# Tuning a helical minibinder against an EfeO-type cupredoxin-like domain

The target, a bacterial EfeO-type cupredoxin-like domain-containing protein: MLLWGIAVTGIALLGLSSRAQAAEERVVYLAAIEPKGGVTVDKEPYPTAELPQGGGYVKKRPDAASGRWEVSVYQFSPATVVVKQGERVTLEIVGINGAKHSVHVDKYSPDHVLVKRGEIARIQFTADTPGLFKIHCKEHEPSMEGHLVVLPR

The starting design, an 87-residue minibinder: SEKNKEAIEKMKKLAEELKKDFKEELEKNPEKAQDPYLLENYVDDFDTEIHELNIKDEKTYQELMKLKKELREELKKIREEAKKEAQ

This is the structural model for those sequences.
């Protein structure tokens, strides 16, 4: 119903009406963070469960004098990025905690990109393949795992 | 054990990297020598790595805590040198 009007050559009209939608630009901001918290054992018992092996999960045993124990977790914030198939995506990643993060996105970023504390790094790609793809930090796996979700159109 | 020795060597290497990175940061941004929190961020990174190792052997854990204390003192020296060069 829209279109184009009456252009006489139907093939030409179909060609025009199939003219591309320009790839939509999508900028997503991520922070590389290590949220921290602490409490004393008289208020909350120190958890005895083992942490996953590898990096990014931290449990610091109680201080002998104060009884204060701490936890922290390296993570991306947000940890899940949702985009639509065909979008031109820029991930802008600011390093807030941690000296460095070597970041890689399965499928779309085969090489690691370095994110330093206080700096912004960028990963750019066209999200042409739908699916679920991990966002990795080499230094802080397994805790620092994000996901890129590419929704089909 | 061999795993405990490897943990100590890994953390010694990290301490050298952190000192180098801290010195380079102060060379690039000399005004940060006045920021008391920058040094503590570097020490916190080191402390986090110690605890990610989840060391059960008490002797090894105390050696790693000693390395943290030594790193803090070395970073203080680097910061003082950077302040002198800024004058």
């Amino acid at each position: 119903m829209l279109l184009w009007g009456i252009a006489v050559t139907g093939i030409a009209l179909l060609g025009l009406s199939s003219r591309a939608q320009a790839a939509e630009e999508r900028v997503v901001y991520l922070a590389a963070i290590e949220p921290k918290g602490g409490v004393t054992v008289d208020k909350e018992p120190y958890p005895t469960a083992e942490l996953p092996q590898g990096g990014g999960y931290v449990k610091k045993r109680p201080d002998a004098a104060s009884g204060r124990w701490e936890v922290s977790v390296y993570q991306f914030s947000p940890a899940t990025v949702v985009v639509k198939q065909g979008e031109r995506v820029t991930l802008e990643i600011v390093g807030i905690n941690g000296a460095k993060h070597s970041v890689h996105v399965d499928k779309y970023s085969p090489d690691h990109v370095l994110v330093k504390r206080g700096e912004i790094a960028r990963i750019q790609f066209t999200a042409d393949t739908p699916g679920l793809f991990k966002i990795h930090c080499k230094e802080h796996e397994p805790s620092m795992e994000g996901h890129l979700v590419v929704l089909p159109r | 054990s061999e795993k405990n020795k490897e943990a100590i060597e890994k953390m010694k290497k990290l301490a050298e990297e952190l000192k180098k990175d801290f010195k380079e940061e102060l060379e690039k941004n000399p005004e940060k020598a006045q920021d008391p929190y920058l040094l503590e961020n570097y020490v916190d990174d080191f402390d986090t790595e110690i605890h990610e190792l989840n060391i059960k052997d008490e002797k090894t854990y105390q050696e790693l805590m000693k390395l943290k204390k030594e790193l803090r003192e070395e970073l203080k020296k680097i910061r003082e040198e950077a302040k002198k060069e800024a004058q």

The site combined strand residues of the target, such as V58 and K60, with neighboring loops. On binder helix 3, D44 and D47 formed salt bridges with target K60, while D45 paired with target R117 and hydrogen-bonded to the backbone of target A99. Binder E52 lay against target G55 and V58. Beyond it, the binder's loop residues N54 and K56 met target E50, and E58 and Y61 on helix 4 met target R61.

All structures and outcomes here come from prediction, and no affinity was measured. Each trial mutated the best design so far, called the reference, and was compared with it.

## Helix 1 and the surrounding charge pairs

Trial 1, E17V+L18A on helix 1, was predicted to be harmless but no improvement, so the starting design remained the reference. Binder E17 had only grazed target K100, and L18 had no stable partner. Neither smaller replacement held a contact, so there was apparently little to lose.

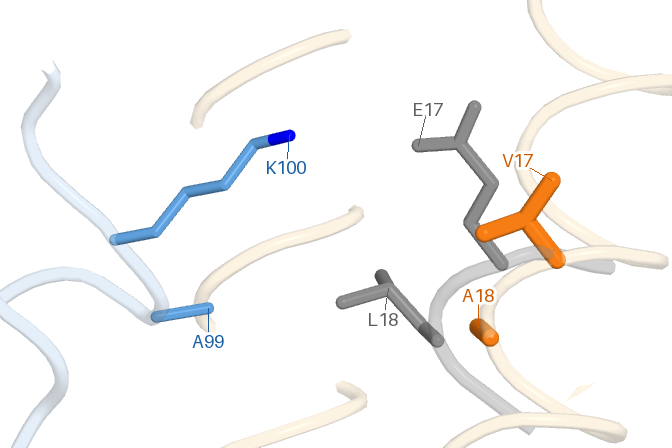
E17V+L18A near target A99 and K100, with old side chains gray, new ones orange and target residues blue. These views use one predicted model apiece and draw its polar contacts as dashes; the discussion ignores those that don't recur across predictions.

In trial 2, D21I ranked far better and became the reference. The aspartate had made no lasting contact, whereas isoleucine packed against target K100, whose long hydrocarbon stem can suit a nonpolar neighbor. Binder E17 now also packed against that lysine, E24 formed a salt bridge with target K116, and Y42 rested on target A99. One hydrophobic side chain seems to have helped seat helix 1 on the target.

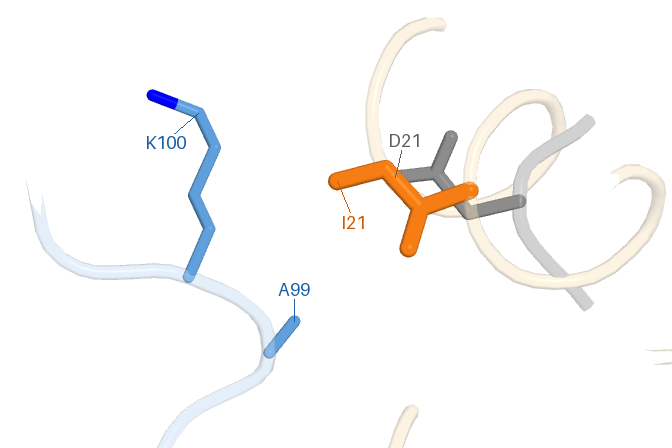
D21I beside target A99 and K100.

K28R+D47E, in trial 3, scored below the reference. Both mutations preserved charge and kept their salt bridges, binder position 28 with target E119 and position 47 with target K60. However, the new arginine also lay close to the positive target K116. That repulsion or the longer reach of E47 may have been responsible.

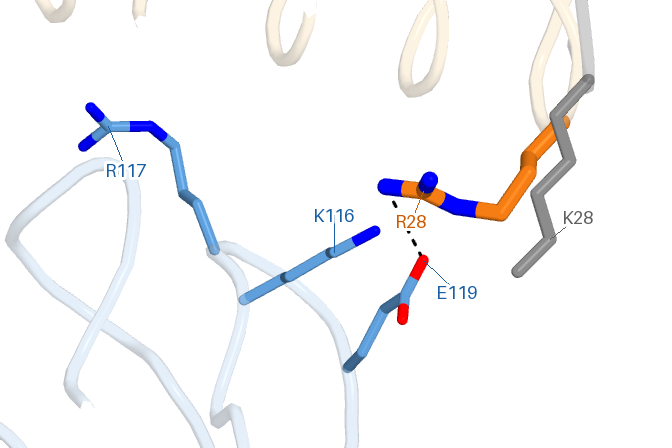
K28R with target K116, R117 and E119.

Trial 4 introduced E24M+E58R, and predicted affinity was much lower. Binder E24 had paired with target K116, and E58 with target R61. Methionine cannot form a salt bridge, and arginine would probably repel R61. The variant could not be placed reliably on the target, so these explanations rest on the old contacts.

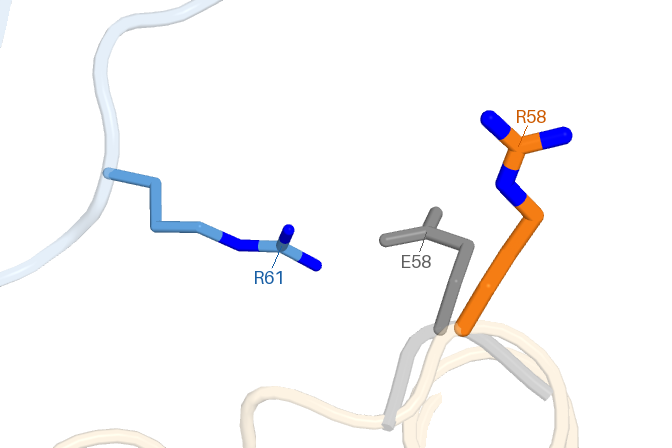
E58R near target R61, with the variant laid onto the reference pose.

## Side chains facing target A99, K100 and R61

Y42H+Y61F ranked worse in trial 5. On helix 3, Y42 had packed against target A99, but the smaller, more polar histidine only brushed A99 and R117. On helix 4, phenylalanine preserved the packing against target R61. Binder T48 also lost its hydrogen bond to target E34. Weaker packing at position 42 is a plausible cause, though the missing hydroxyl at 61 could have mattered too.

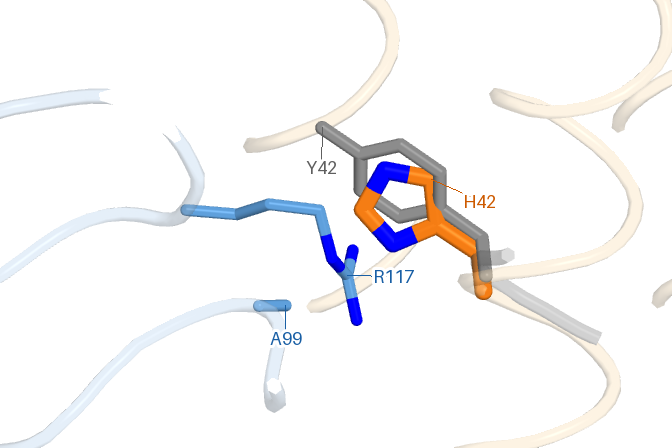
Y42H beside target A99 and R117.

Trial 6, E17W+L18D, was expected to reduce affinity sharply. Tryptophan still packed against target K100 but gave up the salt bridge of E17, and aspartate lost the light touch of L18 on target A99. Binder I21 and Y42 lost their packing, and K28 its bridge to target E119. A bulky ring, a charge near a nonpolar patch, or both may have unsettled this side of the interface.

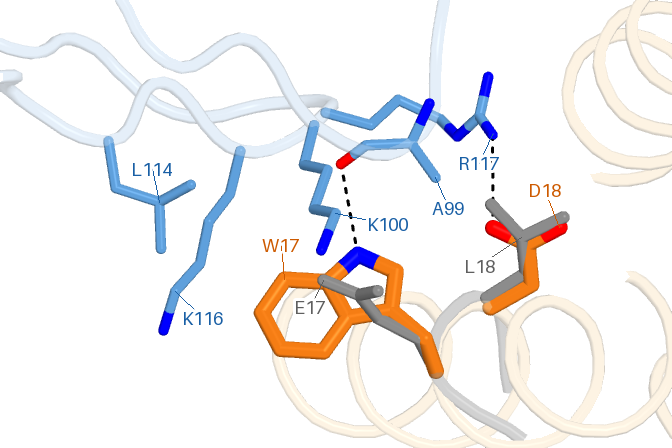
E17W+L18D near target A99, K100, K116 and R117, with the reference binder laid onto the new pose.

## Helix 3 and its neighboring contacts

With E52M in trial 7, predicted affinity was essentially unchanged, and the mutation was not kept. The glutamate had packed against target G55 and hydrogen-bonded to the backbone of G56. Flexible, nonpolar methionine lay across target G55, G56, V58 and H140, and this broader packing may simply have offset the lost bond.

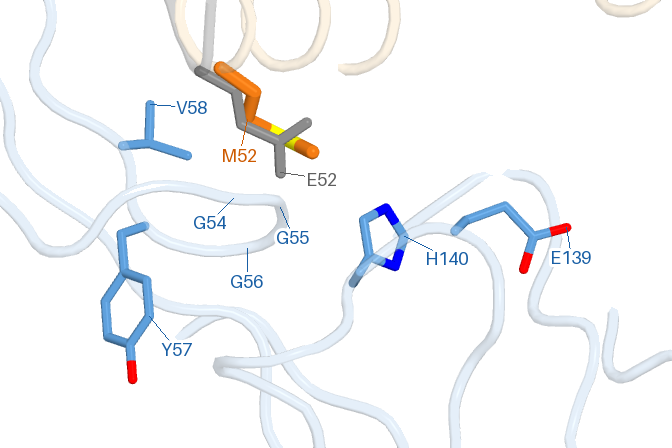
E52M with target G55, G56, V58 and H140.

D45S, the only mutation in trial 8, scored far below the reference. Aspartate had packed against target G98, hydrogen-bonded to the backbone of A99 and formed a salt bridge with R117. Serine kept the backbone bond but offered R117 only a neutral hydrogen bond. New contacts from binder N41 to target R117 and from T48 to target Y74 did not compensate, suggesting that the charge and fit of aspartate mattered.

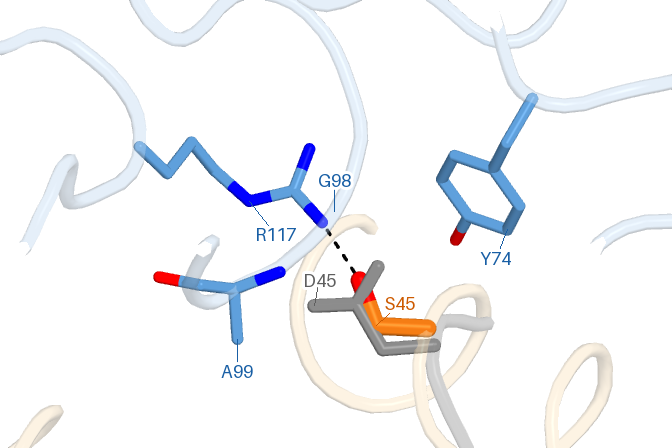
D45S among target Y74, G98, A99 and R117.

In trial 9, D47S+Y61Q was predicted to be very harmful. The pair removed the acid that bridged to target K60 and the aromatic ring that packed against target R61. No dependable model of the complex emerged, and either loss could have been the cause.

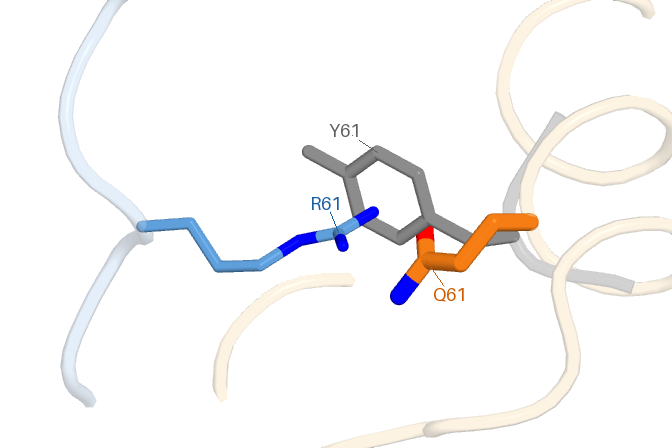
Y61Q near target R61, with the variant laid onto the reference pose.

Trial 10 tested D45L, which ranked far worse and left the binding pose uncertain. Leucine is branched like aspartate, but its side chain can neither pair with target R117 nor accept a hydrogen bond from the backbone of A99. As with serine, the result suggested that this polar spot favored a carboxylate.

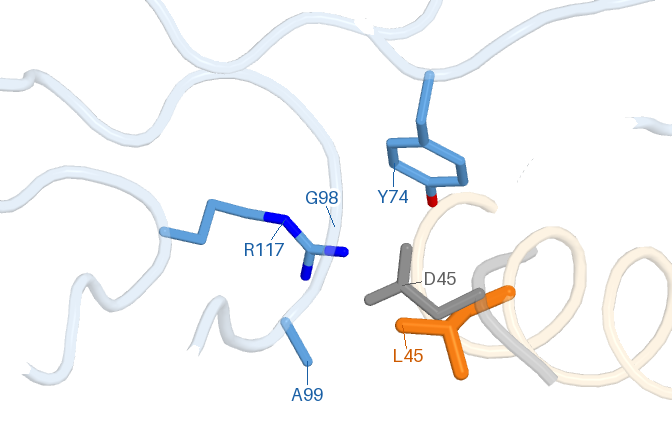
D45L near target Y74, G98, A99 and R117.

## The loop and the two flanks of the site

Predicted affinity was lower with K56I in trial 11. This lysine, in the binder loop after helix 3, had formed a salt bridge with target E50. Isoleucine made only a glancing contact with target R61, probably too little to replace the charge pair.

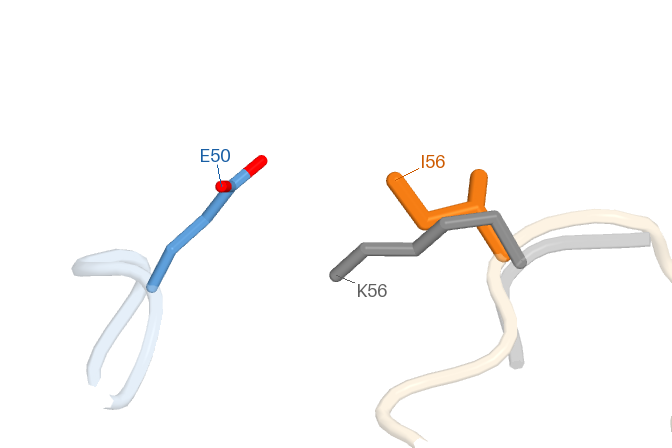
K56I beside target E50.

E24K+H51F, in trial 12, scored well below the reference. Reversing the charge at binder position 24 removed the bridge to target K116, while phenylalanine packed against target K60 as histidine had. Binder D45 gained a hydrogen bond to target Y74 but came near the acidic E34, and binder E49 lost its bond to target H140. The charge reversal is the more obvious suspect, although neither mutation was tested alone.

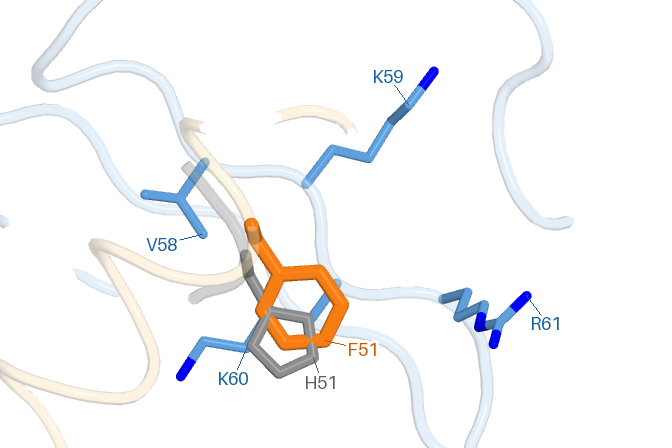
H51F with target V58, K59, K60 and R61.

Trial 13, N41A on helix 3, ranked about level with the reference and was not adopted. Asparagine had packed against target R117, which alanine scarcely reached, and binder D45 again approached target E34. The asparagine's packing appeared to contribute little.

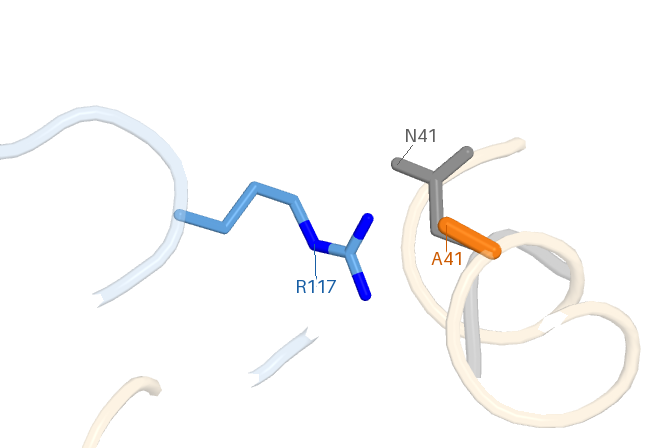
N41A beside target R117.

In trial 14, E25R+E52M was expected to enhance affinity, and both mutations joined D21I in the reference. On helix 1, E25 had lacked a stable partner, whereas the long arginine donated a hydrogen bond to the backbone of target R117. Methionine again covered target G55, G56, V58 and H140, and binder T48 gained a hydrogen bond to target K60. Because E52M alone had been neutral, the gain probably came from E25R or from the two together.

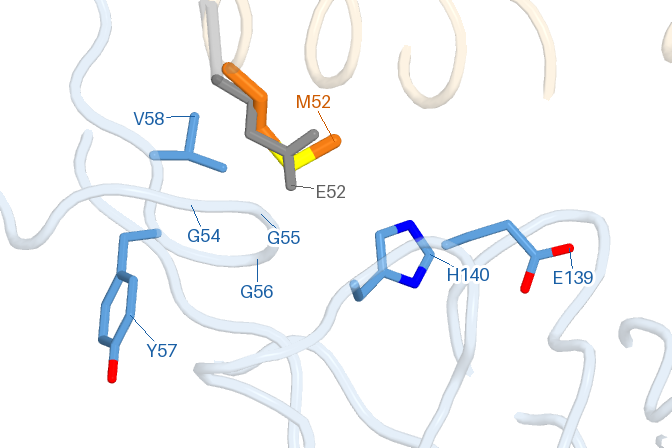
E52M against target G55, G56, V58 and H140.

## Positions 45 and 48 with helix 1

T48E was predicted to be harmless in trial 15 but brought no gain, so threonine stayed. It had packed against target V58 and hydrogen-bonded to K60. Glutamate kept the V58 packing, bridged to target K36, and both packed against and hydrogen-bonded to Y74. It also lay near the like-charged target E34, while binder E49 and M52 lost contact with target H140. These changes seem to have canceled out.

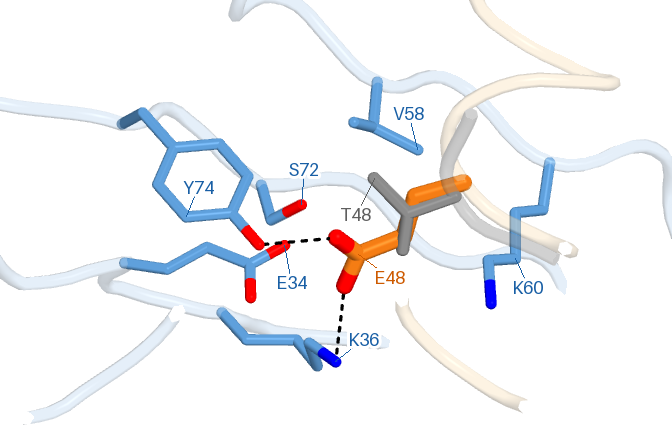
T48E among target E34, K36, V58, K60 and Y74.

Trial 16 combined K28R+D45E and ranked far worse. Binder R28 again paired with target E119 while lying near K116. E45 retained the aspartate's contacts with target G98, A99 and R117, yet binder E24 lost its bridge to target K116, and E49 and M52 lost touch with target H140. The longer acid may have shifted the binder, but K28R had appeared in a poorer variant before and could share the blame.

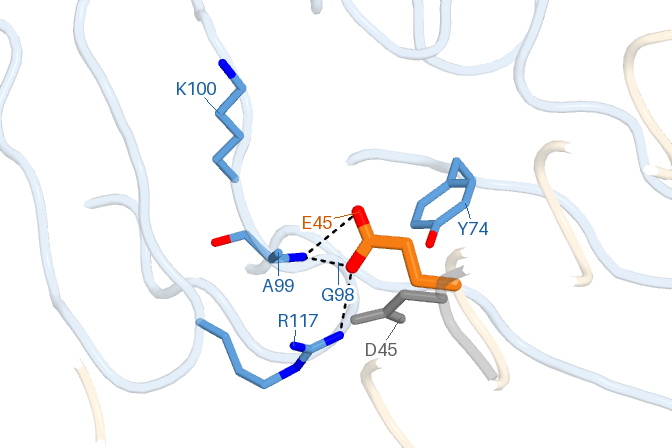
D45E with target G98, A99, K100 and R117.

For E17Y+D45S, in trial 17, predicted affinity was much lower. Tyrosine packed against target K100 as glutamate had. Serine hydrogen-bonded to target R117 and the backbone of G98, but lacked the salt bridge and the bond to A99. Binder L18 and T48 gained some packing, while I21 lost its hold on target A99 and K100, and R25 its backbone bond. D45S alone had been very harmful in the predictions, so it may account for much of this drop.

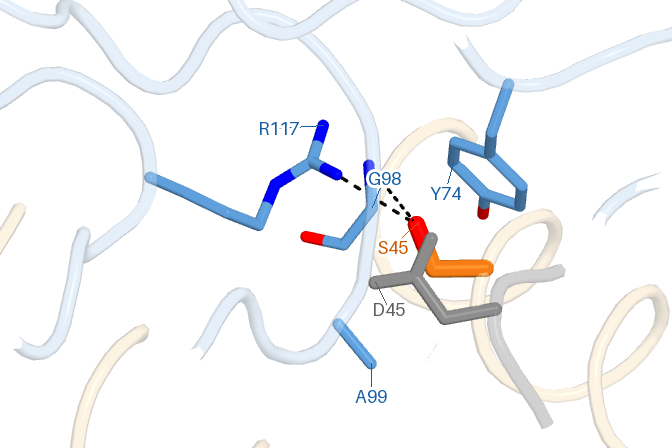
D45S beside target Y74, G98, A99 and R117.

Trial 18, L18Y+T48S, scored above the reference and was kept. Leucine had only skimmed target A99, whereas the larger tyrosine packed against it, and binder I21 gave up that contact. Serine stayed against target V58 and hydrogen-bonded to E34 instead of K60. Binder D45 gained a bond to the backbone of target G98, and M52 reached target Y74. Binder D44 lost both its bridge to target K36 and its unfavorable closeness to E34. Fuller packing at 18 and a smaller side chain at 48 may each have helped, but their effects were not separated.

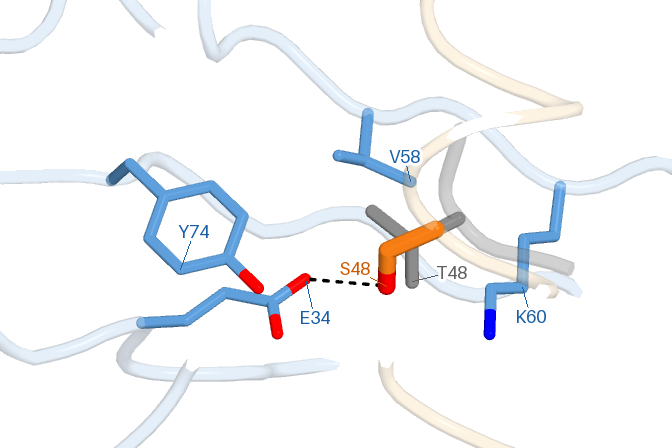
T48S among target E34, V58, K60 and Y74.

## What the target wants from a binder

The best design carried L18Y+D21I+E25R+T48S+E52M. It ranked far better than the start and had a confidently predicted interface.

Its sequence: SEKNKEAIEKMKKLAEEYKKIFKERLEKNPEKAQDPYLLENYVDDFDSEIHMLNIKDEKTYQELMKLKKELREELKKIREEAKKEAQ

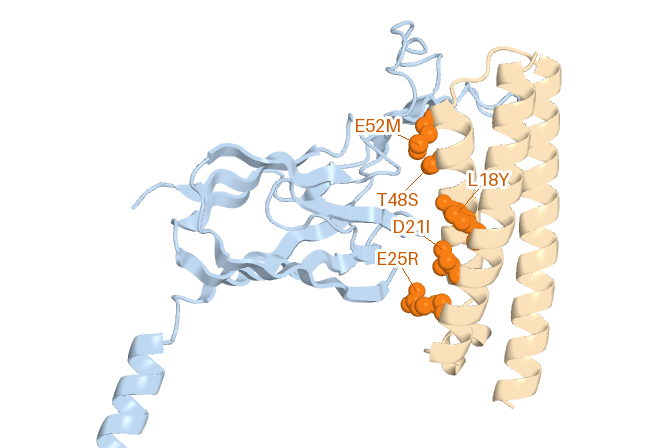
The final complex, with the target pale blue, the binder pale orange and side chains that differ from the start as orange spheres.

The predictions favor two things most clearly: aspartate at binder position 45, facing target R117 and the G98–A99 backbone, and a hydrophobic side chain such as isoleucine at 21, against target K100. Lysine at 56, opposite target E50, also has support from a single mutation.

Evidence from paired mutations favors keeping binder E24, D47 and E58 opposite target K116, K60 and R61, and K28 opposite target E119. It also supports tyrosines at 18 and 42 against target A99, an aromatic ring at 61 against target R61, arginine at 25 reaching the target backbone, and serine at 48 near target E34. Methionine suited position 52 without helping on its own, and position 41 tolerated alanine.

The predictions argue against replacing D45, breaking the charge pairs just named, or putting positive side chains opposite target K116 and R61. Large aromatics at binder position 17 and an acid at 18 appeared only in poorer variants, though never alone. Overall, they favor preserving the charge pairs and adding contacts from helix 1 positions that had scarcely engaged the target.